Side-chain changes in a minibinder for a Plasmodium methyltransferase

The target, Plasmodium protein-L-isoaspartate(D-aspartate) O-methyltransferase: MPVYISHGVTISSPHMHALSLKRLMDVLKPGSRAMDVGSGSGYITVCMAMRTKVLENKDSFVIGLERVKDVANFSLENIKRDKPELLHLDNFKIIHKNIYQVSEQEKEQLGLFDAIHVGASASELPQILIDLLAENGKLIIPLDEGYTQVLYEITKINGKIIKDRLFDVCFVTLKKN

The starting 64-residue binder: MIDDDDEDFLEFMVEVFQEQYKRVKNKKGSPEYDEFLRRVESFFIIFFGDYEGLEEFLDKVKSS

Modelled complex:
Amino acid sequence: MPVYISHGVTISSPHMHALSLKRLMDVLKPGSRAMDVGSGSGYITVCMAMRTKVLENKDSFVIGLERVKDVANFSLENIKRDKPELLHLDNFKIIHKNIYQVSEQEKEQLGLFDAIHVGASASELPQILIDLLAENGKLIIPLDEGYTQVLYEITKINGKIIKDRLFDVCFVTLKKN
Amino acid sequence: MIDDDDEDFLEFMVEVFQEQYKRVKNKKGSPEYDEFLRRVESFFIIFFGDYEGLEEFLDKVKSS
């Protein structure tokens, strides 16, 4: 069973956003397909849209998934304020969706992604993200390892998953003492 | 030292910050403007490790 990507809130610092974007630069090109899981404020989603040139290149595709409806609406409000031209595109979307609730039909309709960013920690690598990752694509995801979290870069090479440990990180989870 | 991959990323981040600046440039003195400046400053310190060159970087961000 895929494990729930963290209990819904991380504190994403500008530091972690910059590091994640830096690692994704080589797979975020005009024409690339990119997914932002736990899109939050929409910041990474918009950065992906800028790097892939969704406004200039119809082959580019960027989608943000956010499982909390109010947070998805918050990201759309931010985008309306900051870069409203994105909201009229067919190749840029923010949707209210839990990545763990993507059906097989939806997975087929989505296709594969060259770049996947996950803005919340997970206890283990979700199979759905591996399934959505294109050949030579990159997935950036924080994974729990005991009392700490580790940012991983995951690549798919000849159908096989390669996990590269990047940095120890500290994400604050919403709940708990 | 900055390498070629770092230069590409920095150029992209300047572009990102320039786009954000367009939304706050007429709001000097507002919380939104101050928050924007803090965001750019935080990025710069994280990436370079000190304040040397920050003003030149900010000028570049504001020069779109």
């Amino acid at each position: 069973m895929p494990v729930y990507i963290s209990h819904g809130v991380t504190i994403s610092s500008p530091h972690m956003h910059a590091l994640s974007l830096k690692r994704l630069m080589d797979v975020l090109k005009p024409g690339s397909r990119a997914m932002d899981v736990g899109s939050g404020s929409g910041y990474i989603t918009v950065c992906m849209a800028m790097r892939t040139k969704v406004l200039e290149n119809k082959d580019s595709f960027v989608i943000g998934l956010e499982r909390v409806k109010d947070v998805a609406n918050f990201s759309l409000e931010n985008i309306k304020r900051d870069k409203p031209e994105l909201l009229h595109l067919d190749n840029f979307k923010i949707i209210h969706k839990n990545i763990y609730q993507v059906s097989e039909q939806e997975k087929e309709q989505l296709g594969l992604f060259d770049a996947i960013h996950v803005g919340a920690s997970a206890s283990e690598l979700p199979q759905i993200l591996i399934d959505l990752l294109a050949e030579n694509g990159k997935l950036i995801i924080p994974l729990d390892e005991g009392y700490t979290q580790v940012l991983y870069e995951i690549t798919k090479i000849n159908g096989k998953i390669i996990k590269d440990r990047l940095f120890d990180v500290c994400f604050v989870t919403l709940k708990k003492n | 030292m900055i390498d070629d991959d770092d230069e590409d990323f920095l150029e992209f981040m300047v572009e990102v910050f320039q786009e954000q600046y367009k939304r706050v440039k007429n709001k000097k003195g507002s919380p939104e403007y101050d928050e924007f400046l803090r965001r750019v400053e935080s990025f710069f310190i994280i990436f370079f490790g000190d304040y040397e060159g920050l003003e030149e970087f900010l000028d570049k961000v504001k020069s779109s």

The site is mostly helical, with the target's Ala18, Leu21, Met25, Cys47 and Met50 forming a nonpolar patch edged by Lys22, Arg51, Lys53 and Lys83. The binder's first helix lays Phe9, Phe12 and Val16 across the patch, while its second reaches the target's His15, Ala18 and Lys22. All structures and binding effects here are computed, and none has been tested experimentally. Each trial modifies the best design so far, the working design, and is compared with it.

Trial 1 introduces F12I/M13R, a large predicted setback for binding. The binder's Phe12 originally spans the target's Met25, Cys47, Met50 and Arg51, and Met13 grazes the target's Leu21 and Tyr43. The variant cannot be placed reliably, so its contacts are unknown. A smaller side chain and a new charge could both hurt on this greasy surface.

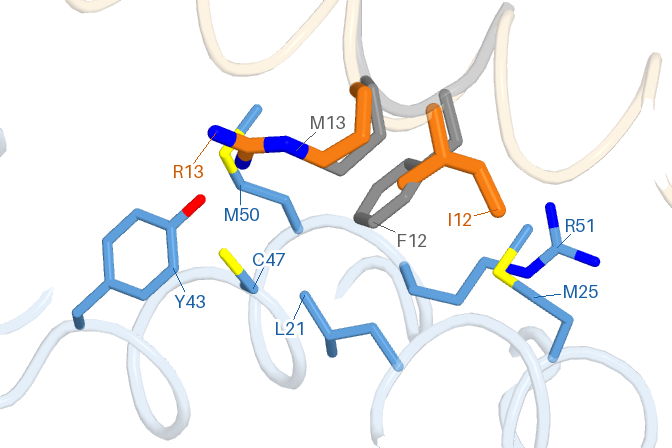
F12I/M13R is laid onto the earlier pose by the target's Leu21, Met25 and Met50, with old side chains gray, new ones orange and target residues blue. Throughout, dashed lines are the polar contacts of just the one model drawn; the discussion ignores those that don't recur across predictions.

Trial 2 models F9T/F12P, which appears to impair binding severely. Phe9 covers the target's Ala18, Leu21, Lys22 and Met25, whereas Thr9, in a shifted pose, meets Met25 and Arg51. Pro12 lies against the target's Val46, Cys47 and Met50, and the binder's Asp6 loses its salt bridge to Lys22. Both rings are gone, and proline probably disturbs the helix too.

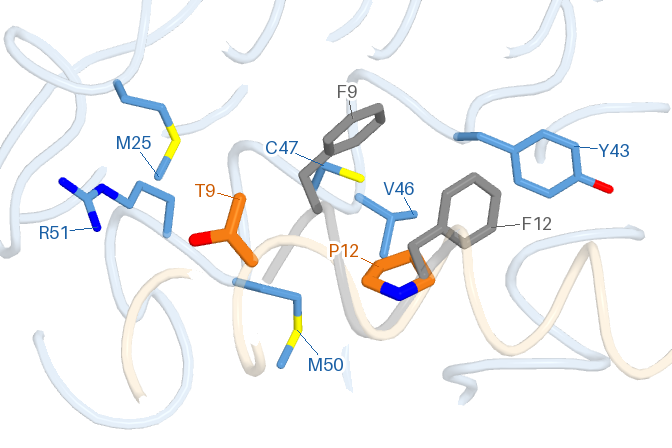
F9T/F12P near the target's Met25, Cys47, Met50 and Arg51, with the old binder laid onto the new pose.

In trial 3, the R23K variant, predicted recognition of the target is intact. Lysine keeps arginine's charge and its contact with the target's Asp82, adding a hydrogen bond to that residue's backbone without evident benefit. The starting sequence remains the working design.

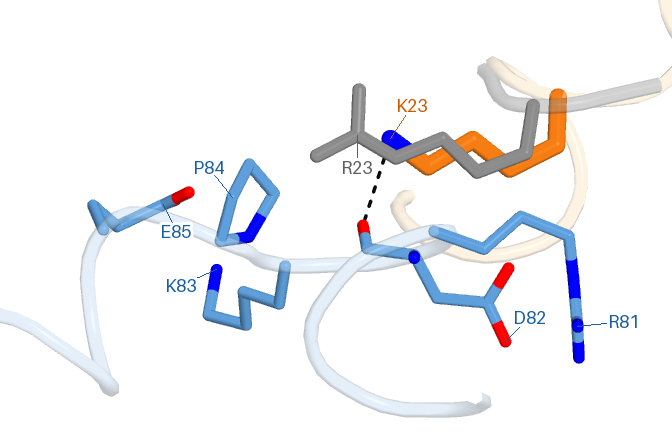
R23K beside the target's Arg81, Asp82 and Lys83.

Trial 4 introduces E19L/K28P, a predicted improvement. The binder's Glu19 touches the target's Met50 and pairs with Lys83, but also sits near the like-charged Glu85. Leucine gives up the salt bridge and only brushes the target's Val46, Met50, Asp82 and Lys83. Relief of repulsion may explain the gain, or Pro28, which makes no lasting target contact, may stiffen its loop. Both substitutions enter the working design.

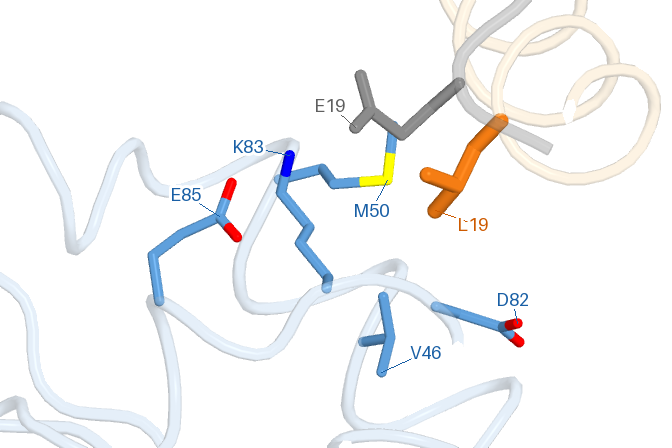
E19L among the target's Val46, Met50, Lys83 and Glu85.

Trial 5 models R23K/R39E, which appears to leave binding unaffected. Either basic residue at binder position 23 forms a salt bridge with the target's Asp82 while lying near the positive Arg81. Position 39 trades contact with the target's Pro14 for a backbone hydrogen bond to His15. Neither substitution is kept.

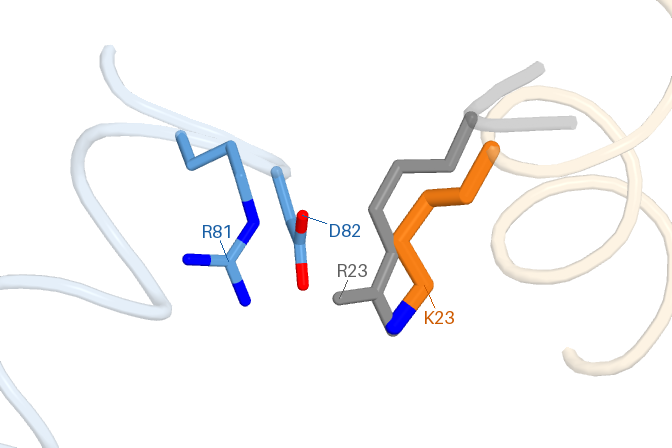
R23K next to the target's Arg81 and Asp82.

In trial 6, with F12E/E15M, computed recognition is about the same. The pose shifts, and Glu12 retains only Met50 from the ring's target contacts, pairing with Lys83 while approaching the like-charged Glu56. Met15 loses glutamate's faint contacts, and the binder's Asp6 and Asp8 switch to the target's Arg51 and Lys53, respectively. The new pairings may compensate for the ring, but the variant is not adopted.

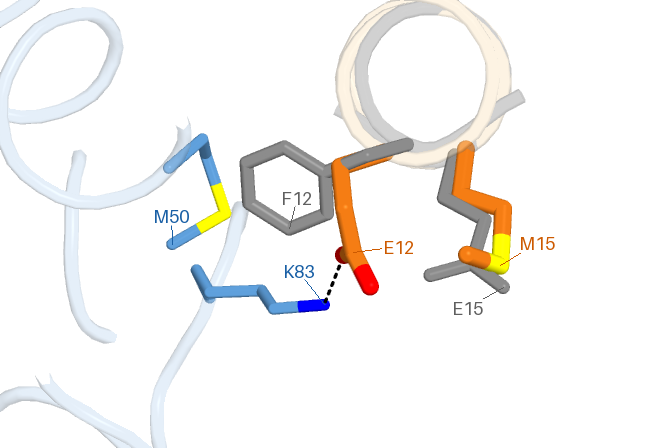
F12E/E15M near the target's Met50 and Lys83, with the old binder laid onto the new pose.

Trial 7 introduces M13L/I46T, a predicted setback. Leu13 loses methionine's light contact with the target's Ala18, Leu21 and Tyr43. Thr46 still meets the target's His15, but is smaller and more polar than isoleucine. Reduced nonpolar coverage at either position could be responsible.

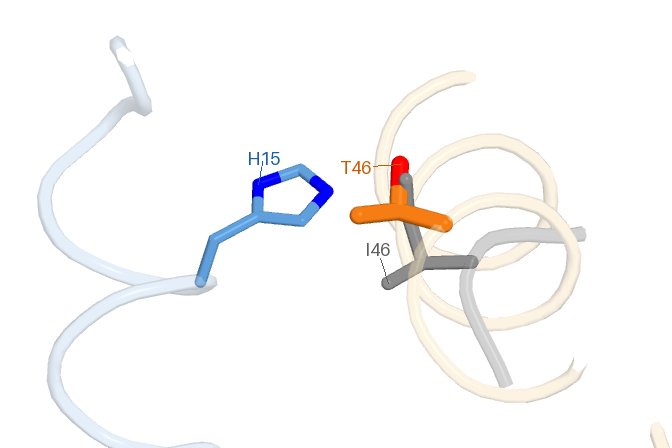
I46T against the target's His15.

Trial 8 models V16A/R39E, which appears to impair binding. The binder's Val16 nestles against the target's Tyr43, Cys47 and Met50, which alanine hardly reaches. Position 39 stays against the target's Pro14. Since R39E was tolerated in trial 5, the missing valine methyl groups are the likelier cause.

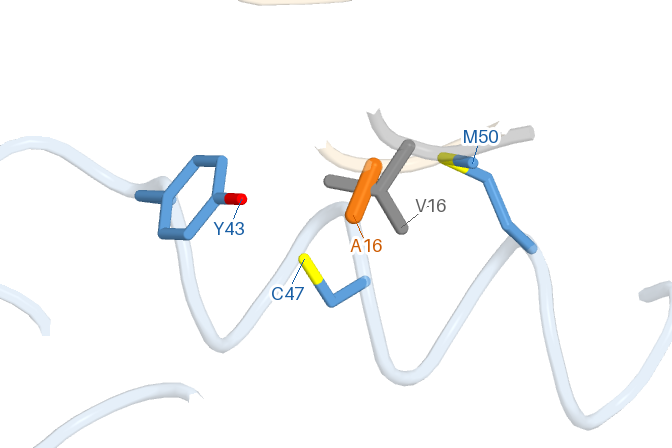
V16A facing the target's Tyr43, Cys47 and Met50.

In trial 9, the S42Q/F43I variant, predicted recognition holds steady. Gln42 preserves serine's hydrogen bond to the target's His15 and also leans against it. Ile43 keeps phenylalanine's contact with the target's Ala18 and adds His15, so a branched aliphatic side chain seems adequate here. The working design stays unchanged.

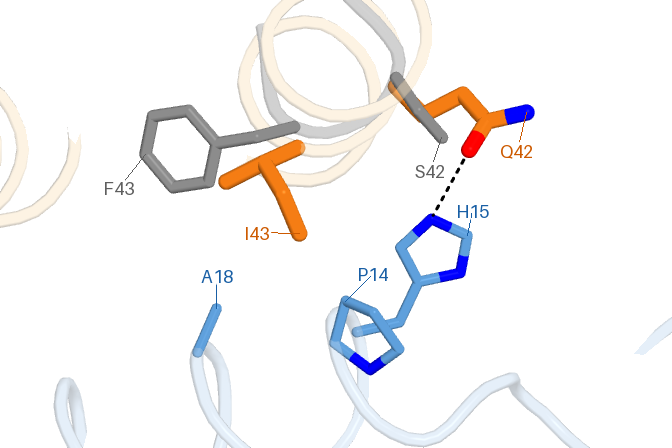
S42Q/F43I beside the target's Pro14, His15 and Ala18.

Trial 10 introduces D6E/E35D, a neutral change for predicted binding. The salt bridge from the binder's Asp6 to the target's Lys22 fades to a glancing contact, suggesting that this pair contributes little. Position 35 stays clear of the target, and neither substitution is retained.

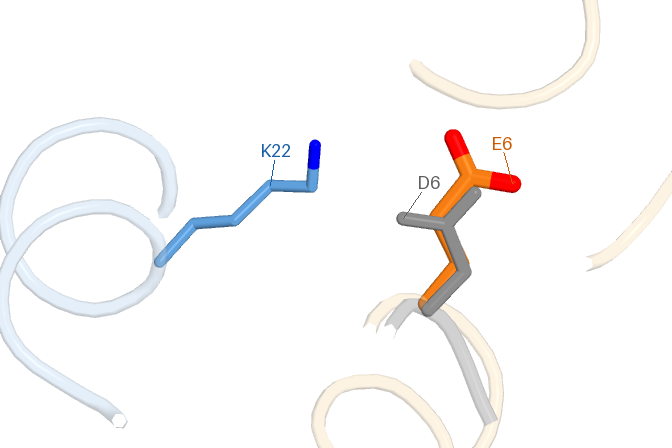
D6E near the target's Lys22.

Trial 11 models F9R/F43A, which appears to weaken binding. Arg9 keeps only Met25 from the ring's target contacts, and Ala43 scarcely reaches the target's Ala18. New contacts elsewhere, including a hydrogen bond from the binder's Gln20 to the target's Tyr43, do not make up the difference. Uncovering Ala18 from both sides is a plausible cause.

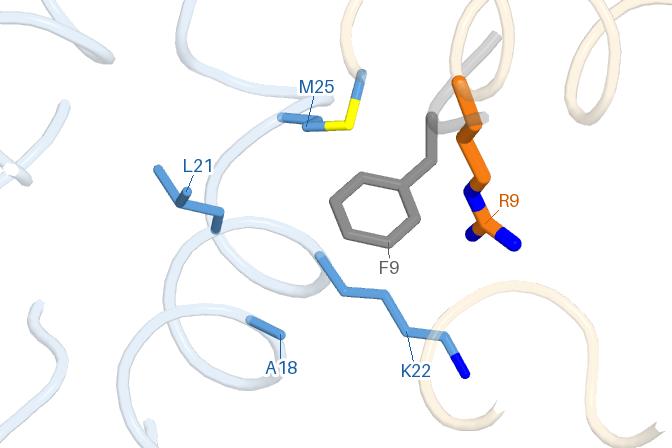
F9R by the target's Ala18, Leu21, Lys22 and Met25.

In trial 12, with M13F/F47A, predicted recognition is poorer. Phe13 makes firmer contact than methionine, against the target's Leu21 and Cys47. Ala47, however, replaces a ring resting along the target's Lys22 with just a backbone hydrogen bond. Losing that ring may outweigh the new packing, or Phe13 may be too bulky.

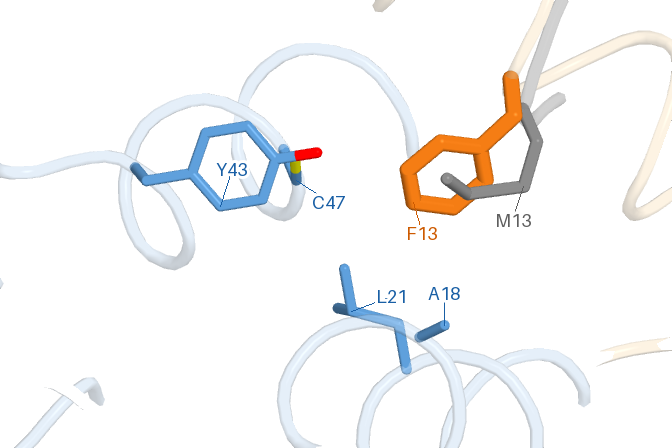
M13F among the target's Ala18, Leu21, Tyr43 and Cys47.

Trial 13 introduces Y21F, a neutral change in the prediction. Neither ring at binder position 21 engages the target, which fits the hydroxyl being dispensable. The working design keeps tyrosine.

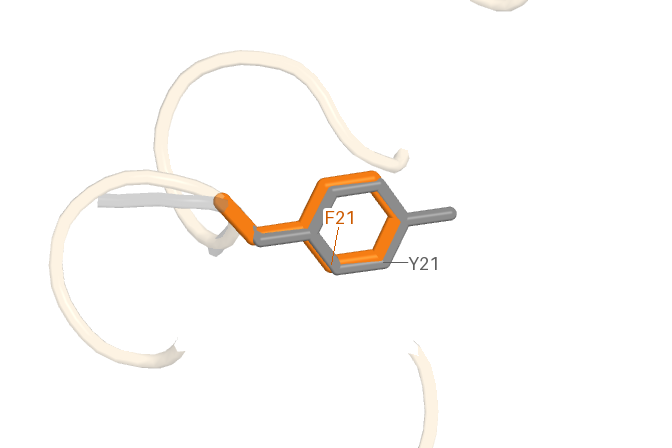
Y21F, with no target residue close enough to be drawn.

Trial 14 models E15L/F43Y, which appears to impair binding. Leu15 still skims the target's Met50 but loses glutamate's faint contact with Lys53. The binder's Tyr43 keeps the target's Ala18 and adds Pro14. These contacts do not explain the decline, though partly burying a hydroxyl could be costly.

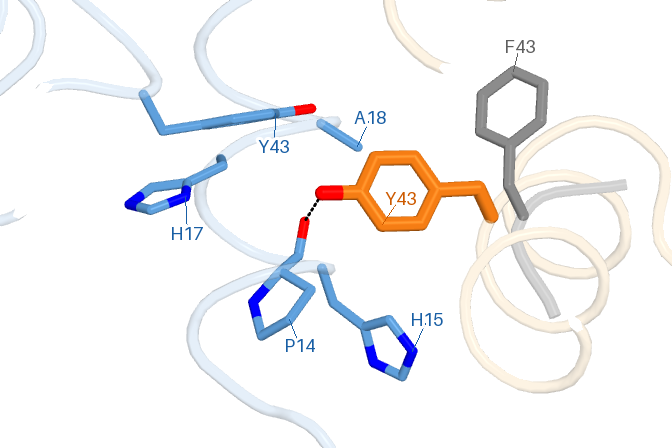
F43Y near the target's Pro14, His15, His17 and Ala18.

In trial 15, the I46F variant, predicted recognition is better. Isoleucine meets only the target's His15, while phenylalanine extends to the target's Leu19 too. This substitution comes alone, so the gain belongs to it, probably because the ring covers more nonpolar surface. It joins the working design.

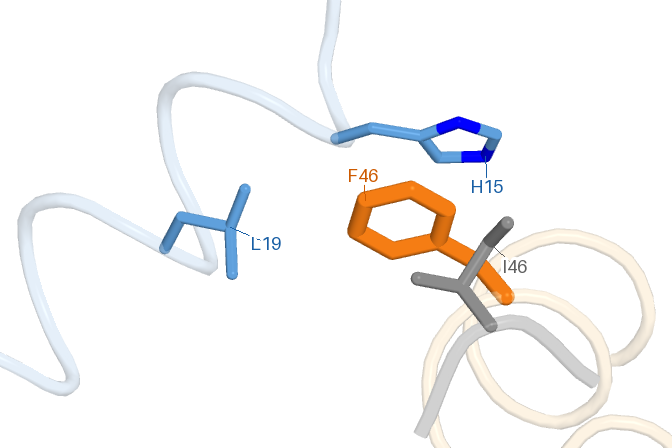
I46F against the target's His15 and Leu19.

Trial 16 introduces D3S/F36L, a predicted improvement. Neither binder position, 3 in a loop or 36 in the second helix, holds a target contact before or after. The contacts offer no explanation, although an effect on the binder's own fold is possible. Both substitutions are carried forward.

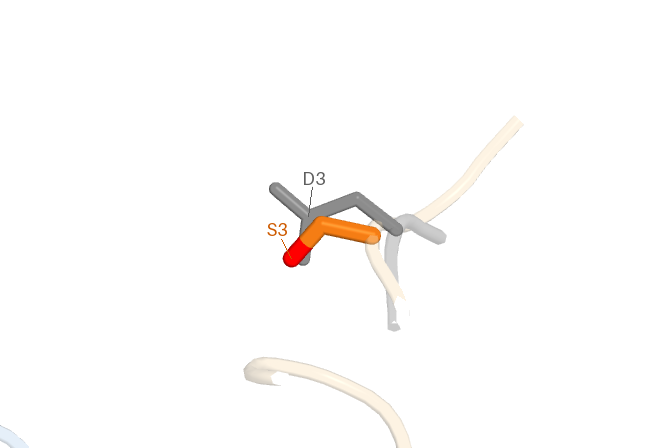
D3S, with no target residue near enough to be drawn.

Trial 17 models Y21F/R39E, which appears to weaken binding. Position 21 remains off the interface. Glu39 touches the target's Pro14, which Arg39 no longer does in this background, while the binder's Phe46 loses a contact with the target's Ile11. That loss may matter, and substitutions tolerated earlier need not stay harmless in a new context.

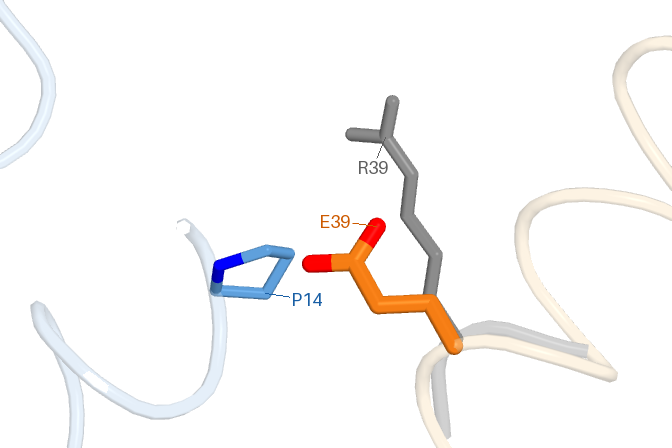
R39E beside the target's Pro14.

The best design is the one from trial 16, carrying D3S/E19L/K28P/F36L/I46F. Its predicted binding is far better than the start's, and its interface is modeled with confidence.

The final sequence: MISDDDEDFLEFMVEVFQLQYKRVKNKPGSPEYDELLRRVESFFIFFFGDYEGLEEFLDKVKSS

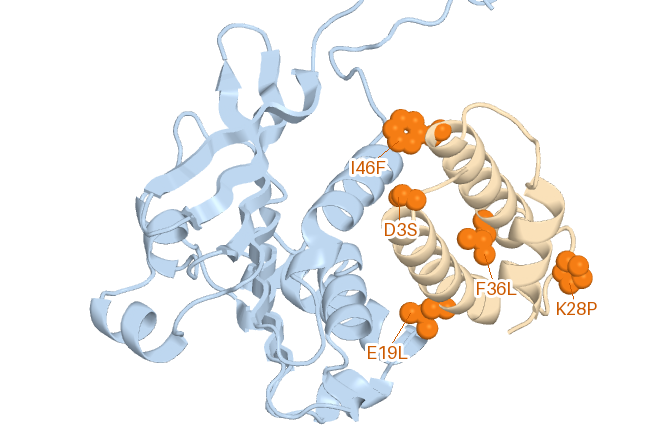
The whole final complex, with the target pale blue, the binder pale orange and side chains that differ from the start as orange spheres.

For this target, the predictions favor broad nonpolar coverage from both helices. On the first, Phe9 covers the target's Ala18, Leu21, Lys22 and Met25, while Phe12 and Val16 cover the area around Cys47 and Met50. On the second, they favor phenylalanine at 46 for the target's Ile11, His15 and Leu19, a sizable hydrophobe at 43 for Ala18, and retaining Phe47 along Lys22. Methionine remains the safest choice at 13, and leucine at 19 does well alongside Pro28.

The polar rim looks more forgiving. Binder position 23 accepts arginine or lysine opposite the target's Asp82, position 42 accepts serine or glutamine for the bond to His15, and acidic residues at 6 and 8 complement the target's Lys22 and Arg51. The predictions generally discourage shrinking the central hydrophobes, putting arginine at 9 or 13, or placing proline within the first helix. Most of that evidence comes from paired substitutions, however, and the tolerated F12E/E15M shows that a shifted pose can accommodate an exception.